Client: The target is a thiamine-binding protein domain-containing protein from Bacteroidota.

Target sequence: MVLHVQAYYILRFQVNLRIKMNISAQIQFIPLHATEPMAQVDTAIELIENSGLTYEVGPFGTSVEGPKIQVQSLIDQLLSLNTCEEFLLNVQYHIGENRLSNEEKVAKFR

Starting nanobody sequence: QWQLVESGGGLVQAGGSLRLSCTASGFTIAYYVLGWYRQTAGNEREWVAIIEGITDTPYADSVKGRFTISRDNAKNTVYLQMNSLKPEDTAVYYCTAETQNLKTGDIERYWGQGTPVTVSS

Predicted starting complex, target first:
Amino acid sequence: MVLHVQAYYILRFQVNLRIKMNISAQIQFIPLHATEPMAQVDTAIELIENSGLTYEVGPFGTSVEGPKIQVQSLIDQLLSLNTCEEFLLNVQYHIGENRLSNEEKVAKFR
Amino acid sequence: QWQLVESGGGLVQAGGSLRLSCTASGFTIAYYVLGWYRQTAGNEREWVAIIEGITDTPYADSVKGRFTISRDNAKNTVYLQMNSLKPEDTAVYYCTAETQNLKTGDIERYWGQGTPVTVSS
């Protein structure tokens, strides 16, 4: 009987799809009581840039797009920043099989 | 240098329990899909459990209801709680971490060195 082998390949395929499934996030990092708040924001933006995710820096935060796990891991890295004692972190996610990409969302205005 | 180190294996009688641990160094497990595999002598490695988030934890049919995978991101550690152990659970257990390489698009999988588990009848 090869049912266990077939179940493994089905699981492997599903895991691969989950690893590659893209989501979007809008991220706003707001330092509190920092001596140099823009330097702290720059540190957060460098972290986003070094993630390898597609991103765009805006005036009210930075949008990112990529695999769910890697977007989540970026958020965890931001939460673990030890260069800023206190901050707010706003994150808005867009998740779903029918999600428009960040580029598709704005294409008609560009 | 990236490492995955398993611990918690050993000899246990059938019906007993063990808890395996796998601690990562050189990277944070939050960026990875984590898993446990096992290998018996003369056979290929078989999957046991995979964890992507808190609730996405598929298990092999042979261990459902007996084994539980979990993780503690603060300790950079993934666990496998093994209950109601049977002699057929005897194997070397390996933990894994997987991610997509964003530059190549390929899925990369990293393995620990393994921890042996023996379940005596």

Consultant: All structures and mutation effects here are inferred from a model's predictions, not measured.

Client: Numbering each chain sequentially, what does mutating the nanobody's isoleucine 50 to valine do?

Consultant: The variant is predicted to bind more weakly. Ile50, in CDR2, rests against the target's helical residues Leu11 and Val15. Valine is one carbon shorter and may cover this hydrophobic patch less well, though the model gives no reliable placement to check that against.

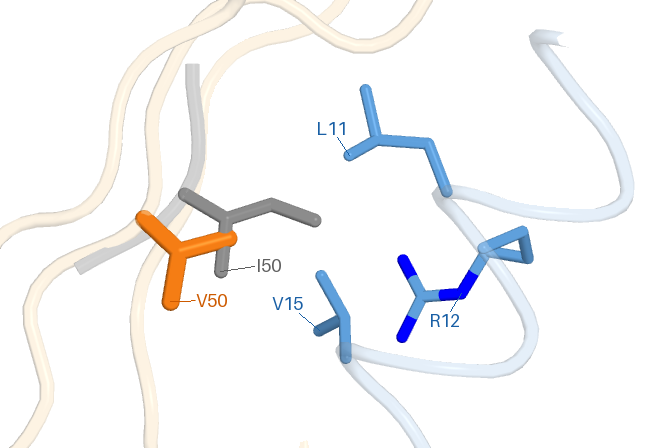
Isoleucine 50 to valine, with the old side chain gray, the new one orange, and target residues Leu11, Arg12 and Val15 blue. The close-ups each come from a single predicted structure, whose polar contacts are dashed; only those that persist from model to model count as bonds in the text.

Client: What about valine 33 to isoleucine, in CDR1?

Consultant: It is a poorer predicted binder. Val33 touches the target's Ile19 and Ile69. Isoleucine keeps the hydrophobic character, so shape may be the difficulty, but the modelled complex is too uncertain to say.

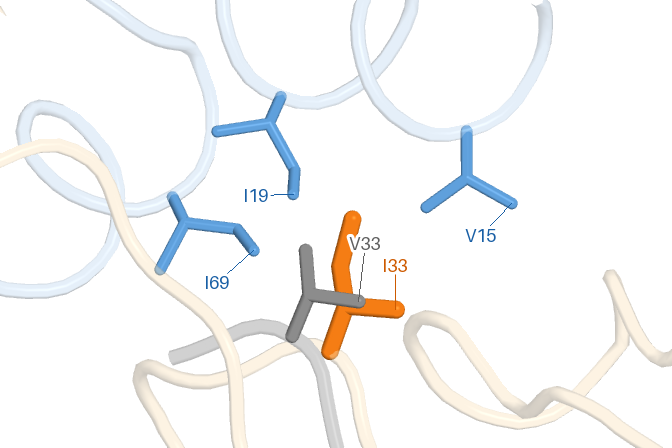
Valine 33 to isoleucine, beside target Val15, Ile19 and Ile69.

Client: And isoleucine 107 to serine, in CDR3?

Consultant: Predicted binding is about the same, so the starting design remains our template. Ile107 lies against the target's Asn16, Ile19 and Lys20, whereas serine only grazes Arg12 and Ile19. Elsewhere, binder Tyr37 trades its hydrogen bond to Arg12 for contact with Leu11, and binder Ile50 reaches Gln14 and Arg18, which may offset the loss.

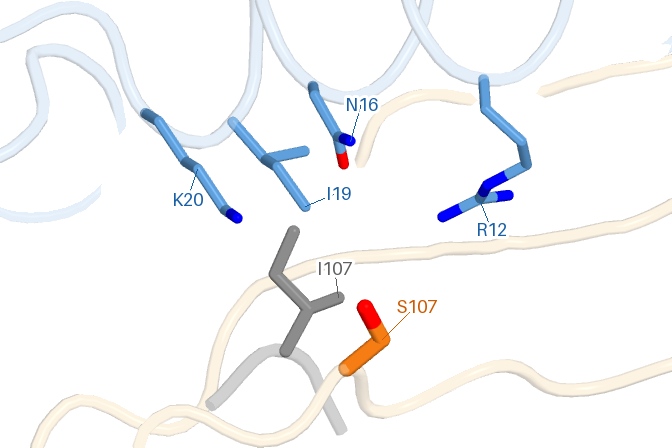
Isoleucine 107 to serine, with target Arg12, Asn16, Ile19 and Lys20.

Client: How does glutamate 98 to aspartate fare?

Consultant: By the model, it is less likely to bind. Glu98, in CDR3, forms a salt bridge with the target's Arg12 and touches Ile19. The variant has no dependable pose, but since aspartate keeps the charge on a shorter side chain, reach probably matters.

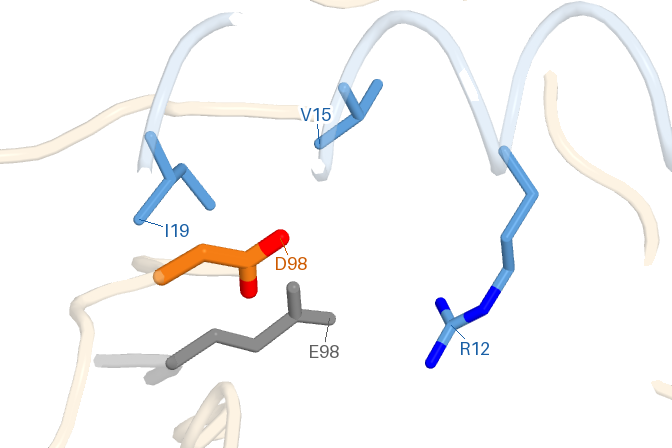
Glutamate 98 to aspartate, near target Arg12, Val15 and Ile19.

Client: What happens with valine 33 to phenylalanine?

Consultant: This variant is predicted to bind more tightly and becomes the template. Phe33 keeps the contacts with target Ile19 and Ile69 and adds Arg18. Its flat ring may fill the space between these helical residues in a way that valine and isoleucine, both branched near the backbone, cannot.

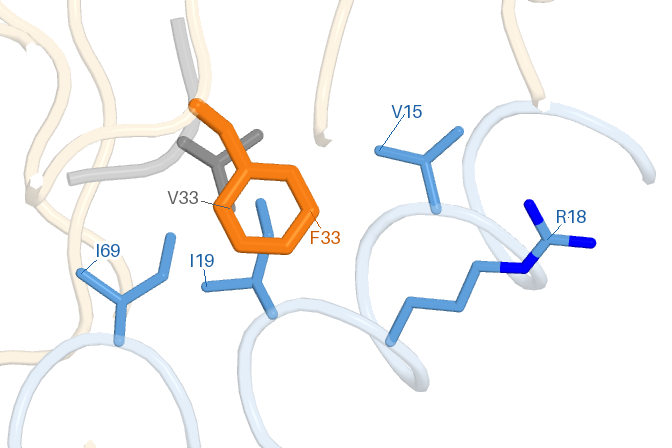
Valine 33 to phenylalanine, among target Val15, Arg18, Ile19 and Ile69.

Client: On that template, what about arginine 109 to tryptophan?

Consultant: It is a far poorer predicted binder. Arg109, in CDR3, sits close to the target's Arg12, so removing a like charge might seem helpful. Yet the model cannot place the variant with confidence. The bulky ring may not fit, or arginine may support the loop; the contacts do not settle it.

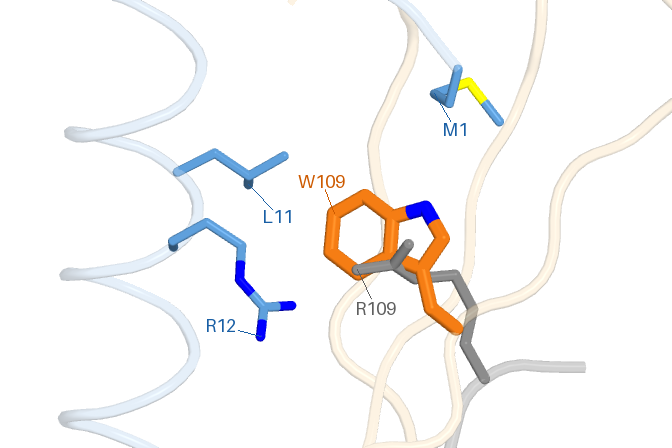
Arginine 109 to tryptophan, with target Met1, Leu11 and Arg12.

Client: And proline 58 to glycine, in CDR2?

Consultant: The model makes it much less likely to bind. Pro58 leans on the target's Leu11, and with glycine no convincing complex emerges. Glycine removes both a nonpolar ring and a backbone restraint, and either loss could matter.

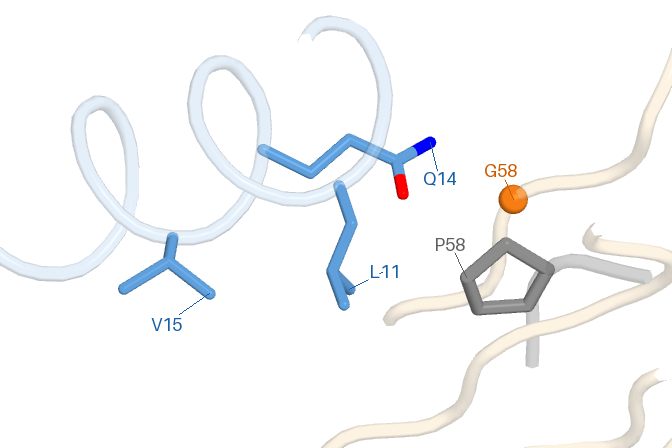
Proline 58 to glycine, near target Leu11, Gln14 and Val15.

Client: What does isoleucine 107 to glutamine do?

Consultant: It is predicted to bind much more weakly. Isoleucine's fit against target Asn16, Ile19 and Lys20 gives way to an uncertain pose. Serine is tolerated in the starting design, so polarity alone is an unlikely cause; glutamine's length or the changed template may matter.

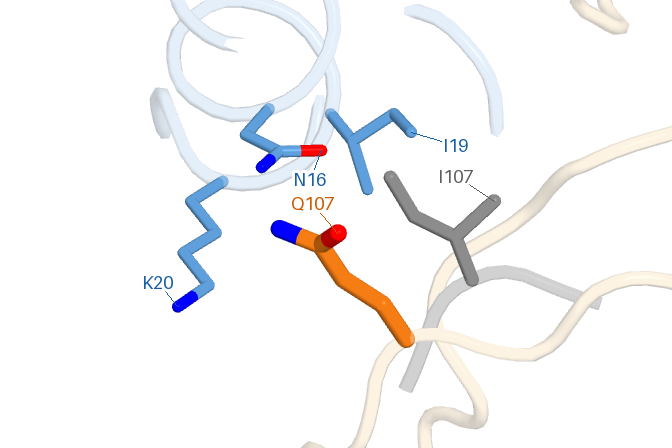
Isoleucine 107 to glutamine, beside target Asn16, Ile19 and Lys20.

Client: How about threonine 28 to asparagine, in CDR1?

Consultant: That gives a better predicted binder, and Asn28 joins Phe33 in the template. Neither residue at position 28 touches the target consistently, so the contacts do not explain the gain. An indirect effect on the loop is possible.

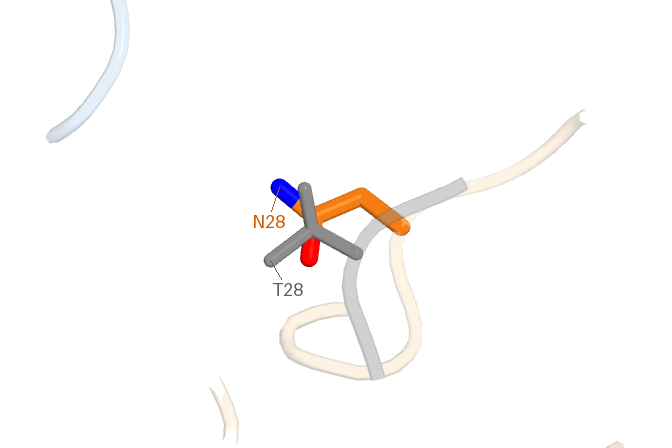
Threonine 28 to asparagine, with no target residue close enough to draw.

Client: What about leucine 102 to valine, in CDR3?

Consultant: The variant is far less likely to bind, by the model. Leu102 touches the target's Gly52, Leu53, Pro67 and Gln70, while valine retains only Gly52 and Pro67. The shorter side chain seems unable to span from the target's loop to Gln70 on the helix.

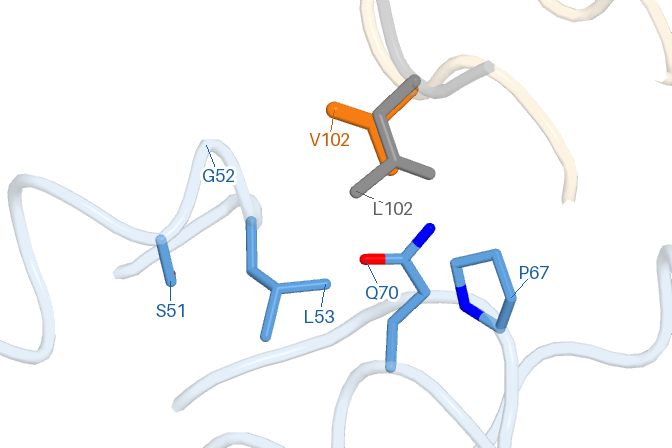
Leucine 102 to valine, with target Gly52, Leu53, Pro67 and Gln70.

Client: And leucine 102 to asparagine?

Consultant: It is predicted to bind more tightly, and the mutation is carried forward. Asn102 replaces leucine's packing with hydrogen bonds to the target's Gly52 backbone and Gln70. Asparagine is shaped much like leucine, and its amide probably suits these polar partners better. Binder Tyr31 also shifts, leaving target Asp76, touching Ser51 and Gln70, and making a hydrogen bond to Gln77.

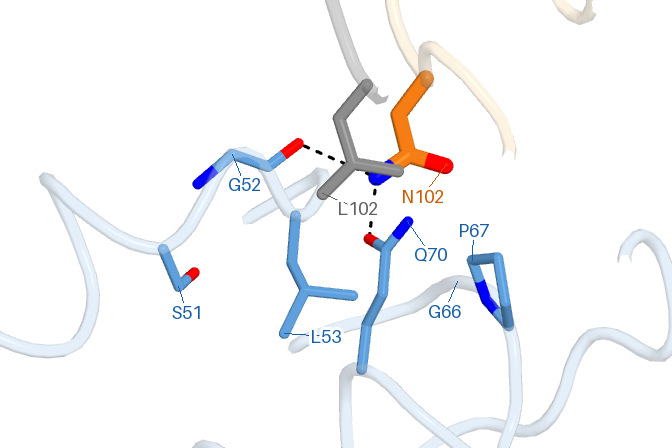
Leucine 102 to asparagine, near target Gly52, Leu53, Pro67 and Gln70.

Client: What follows from tyrosine 31 to alanine?

Consultant: The model rates it more likely to bind, so it becomes the template. Tyr31, in CDR1, contacts the target's Ser51, Gln70 and Ser73 and hydrogen-bonds to Gln77; alanine touches only Gln70. Lost contacts do not explain a gain, but a small residue may let the neighbouring loops settle better.

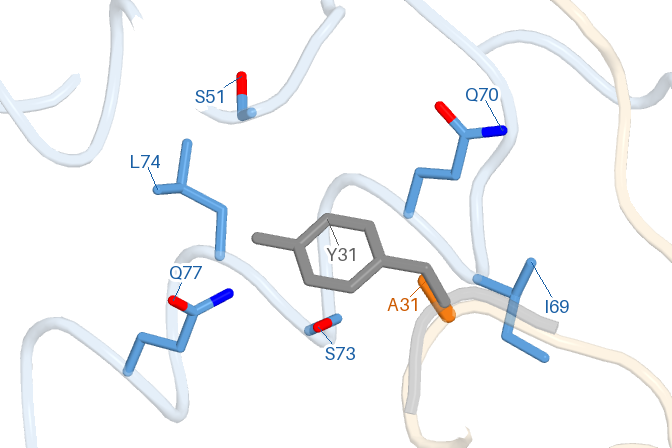
Tyrosine 31 to alanine, beside target Ser51, Gln70, Ser73 and Gln77.

Client: How does glycine 105 to isoleucine fare?

Consultant: It is a much poorer predicted binder. The backbone of Gly105, in CDR3, hydrogen-bonds to the target's Lys20, and the variant cannot be placed reliably. Glycine permits backbone angles that isoleucine resists, which this loop may need.

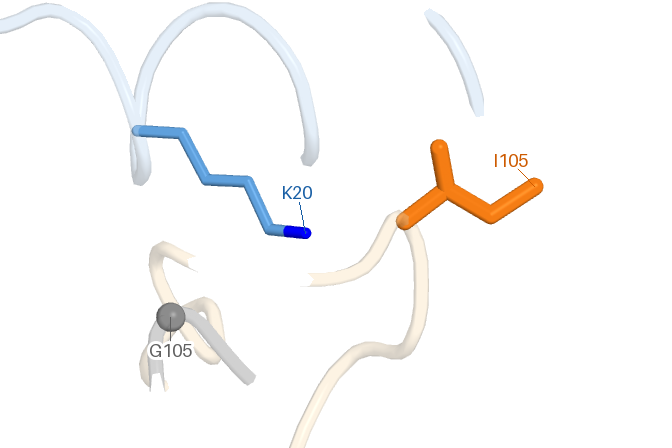
Glycine 105 to isoleucine, laid onto the template's pose near target Lys20.

Client: What about asparagine 102 to histidine?

Consultant: This one is predicted to bind more weakly. Histidine gives up the bonds to target Gly52 and Gln70, instead bonding to Thr54 and the Glu65 backbone and touching Gly66 and Pro67. Binder Gly105 also loses its bond to Lys20. The new partners apparently do not make up for the old.

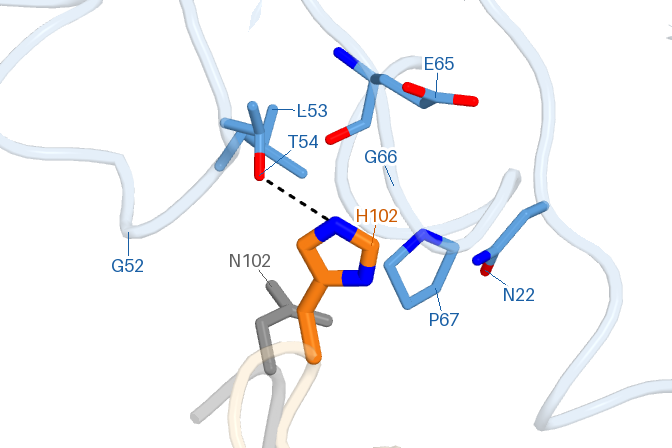
Asparagine 102 to histidine, with target Gly52, Thr54, Glu65, Gly66 and Pro67.

Client: And alanine 31 to leucine?

Consultant: By the model, it is much less likely to bind. Ala31 sits against the target's Gln70, and leucine leaves the binding geometry unresolved. Alanine outperforms tyrosine too, which suggests a small side chain fits most easily here.

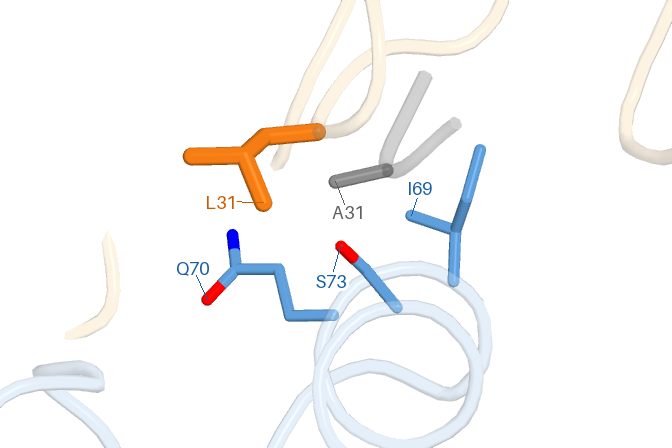
Alanine 31 to leucine, near target Ile69, Gln70 and Ser73.

Client: What does isoleucine 107 to tyrosine do?

Consultant: It makes a far poorer predicted binder. The ring may crowd target Asn16, Ile19 and Lys20, where isoleucine fits, although there is no trustworthy pose to confirm it. Taken with serine and glutamine, this suggests limited room for longer side chains.

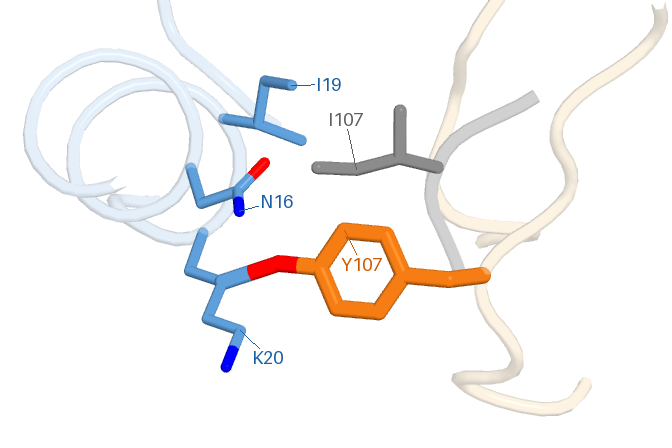
Isoleucine 107 to tyrosine, beside target Asn16, Ile19 and Lys20.

Client: How about glutamine 100 to valine, in CDR3?

Consultant: It is predicted to bind far more weakly. Gln100 lies against the target's Lys20 and Pro67 while its backbone hydrogen-bonds to Gln70. With valine the model finds no clear arrangement; a short, branched, nonpolar residue may lose that reach or distort the backbone.

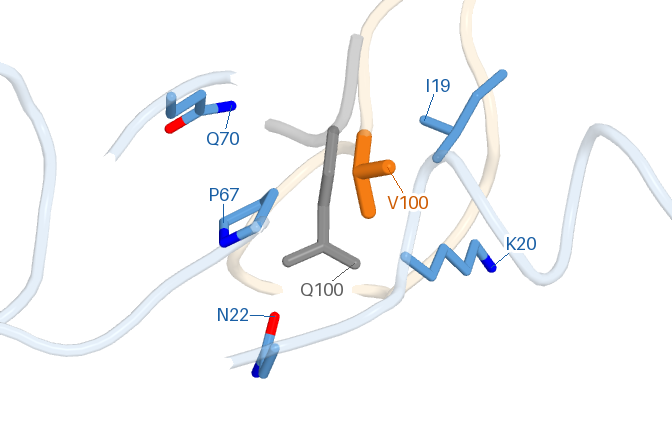
Glutamine 100 to valine, laid onto the template's pose with target Lys20, Pro67 and Gln70.

Client: And glutamine 100 to aspartate?

Consultant: That is a poorer predicted binder than the template. Aspartate keeps glutamine's contacts, touches target Ile19 and adds a salt bridge with Lys20. However, binder Asn102 loses its bonds to Gly52 and Gln70 while gaining contact with Pro67, and binder Phe33 leaves Val15. Those losses seem to outweigh the new charge pair.

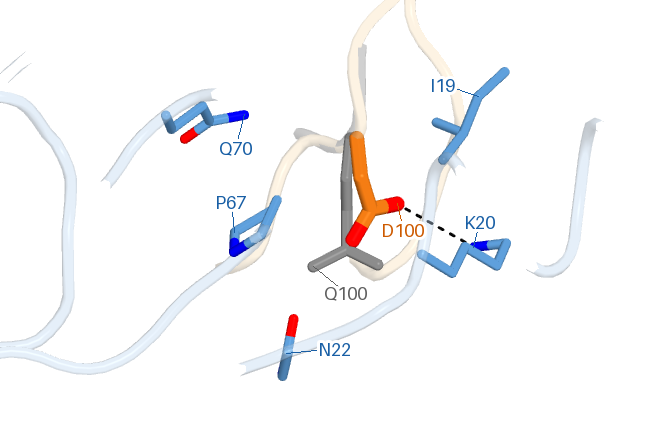
Glutamine 100 to aspartate, near target Ile19, Lys20, Pro67 and Gln70.

Client: Which design comes out best overall?

Consultant: The one combining threonine 28 to asparagine, tyrosine 31 to alanine, valine 33 to phenylalanine and leucine 102 to asparagine. It is a far better predicted binder than the start, with a confidently modelled interface.

Its sequence: QWQLVESGGGLVQAGGSLRLSCTASGFNIAAYFLGWYRQTAGNEREWVAIIEGITDTPYADSVKGRFTISRDNAKNTVYLQMNSLKPEDTAVYYCTAETQNNKTGDIERYWGQGTPVTVSS

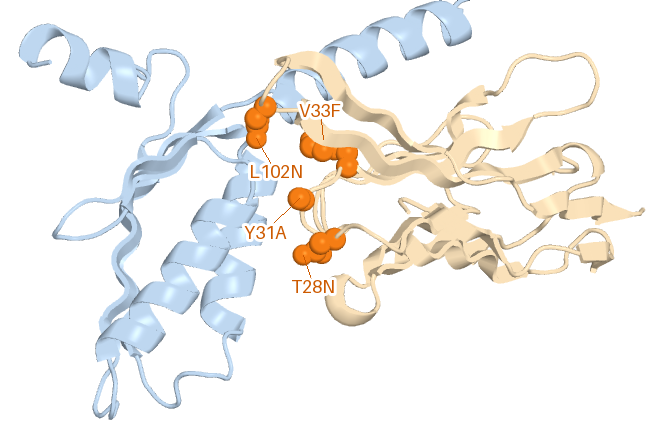
The whole final complex, with the target pale blue, the binder pale orange and side chains that differ from the start as orange spheres.

Client: So what does this target want from a binder?

Consultant: The predictions favor hydrophobic cover along the target's helical face of Tyr8, Leu11, Val15 and Ile19. The binder supplies it through Trp47, Ile50, Pro58, Ile107 and an aromatic Phe33, which also reaches target Ile69. The flanking Arg12 and Arg18 pair with binder Glu98 and Glu52 respectively, and glutamate's length is preferred at 98. The roles of Trp47 and Glu52 rest on modelled contacts alone.

Around target Gln70, Gly52 and Lys20, the predictions favor a hydrogen-bond network from binder Thr99, Gln100, Asn102 and Gly105, with a small alanine at 31. Asn28 is favored without a steady contact.

They argue against shortening binder positions 50 or 98, replacing Pro58 with glycine or Gly105 with isoleucine, placing valine at 100 or 102, and adding bulk at 31, 107 or 109. New contacts, even a salt bridge, appear not to help when they cost Asn102 its hydrogen bonds.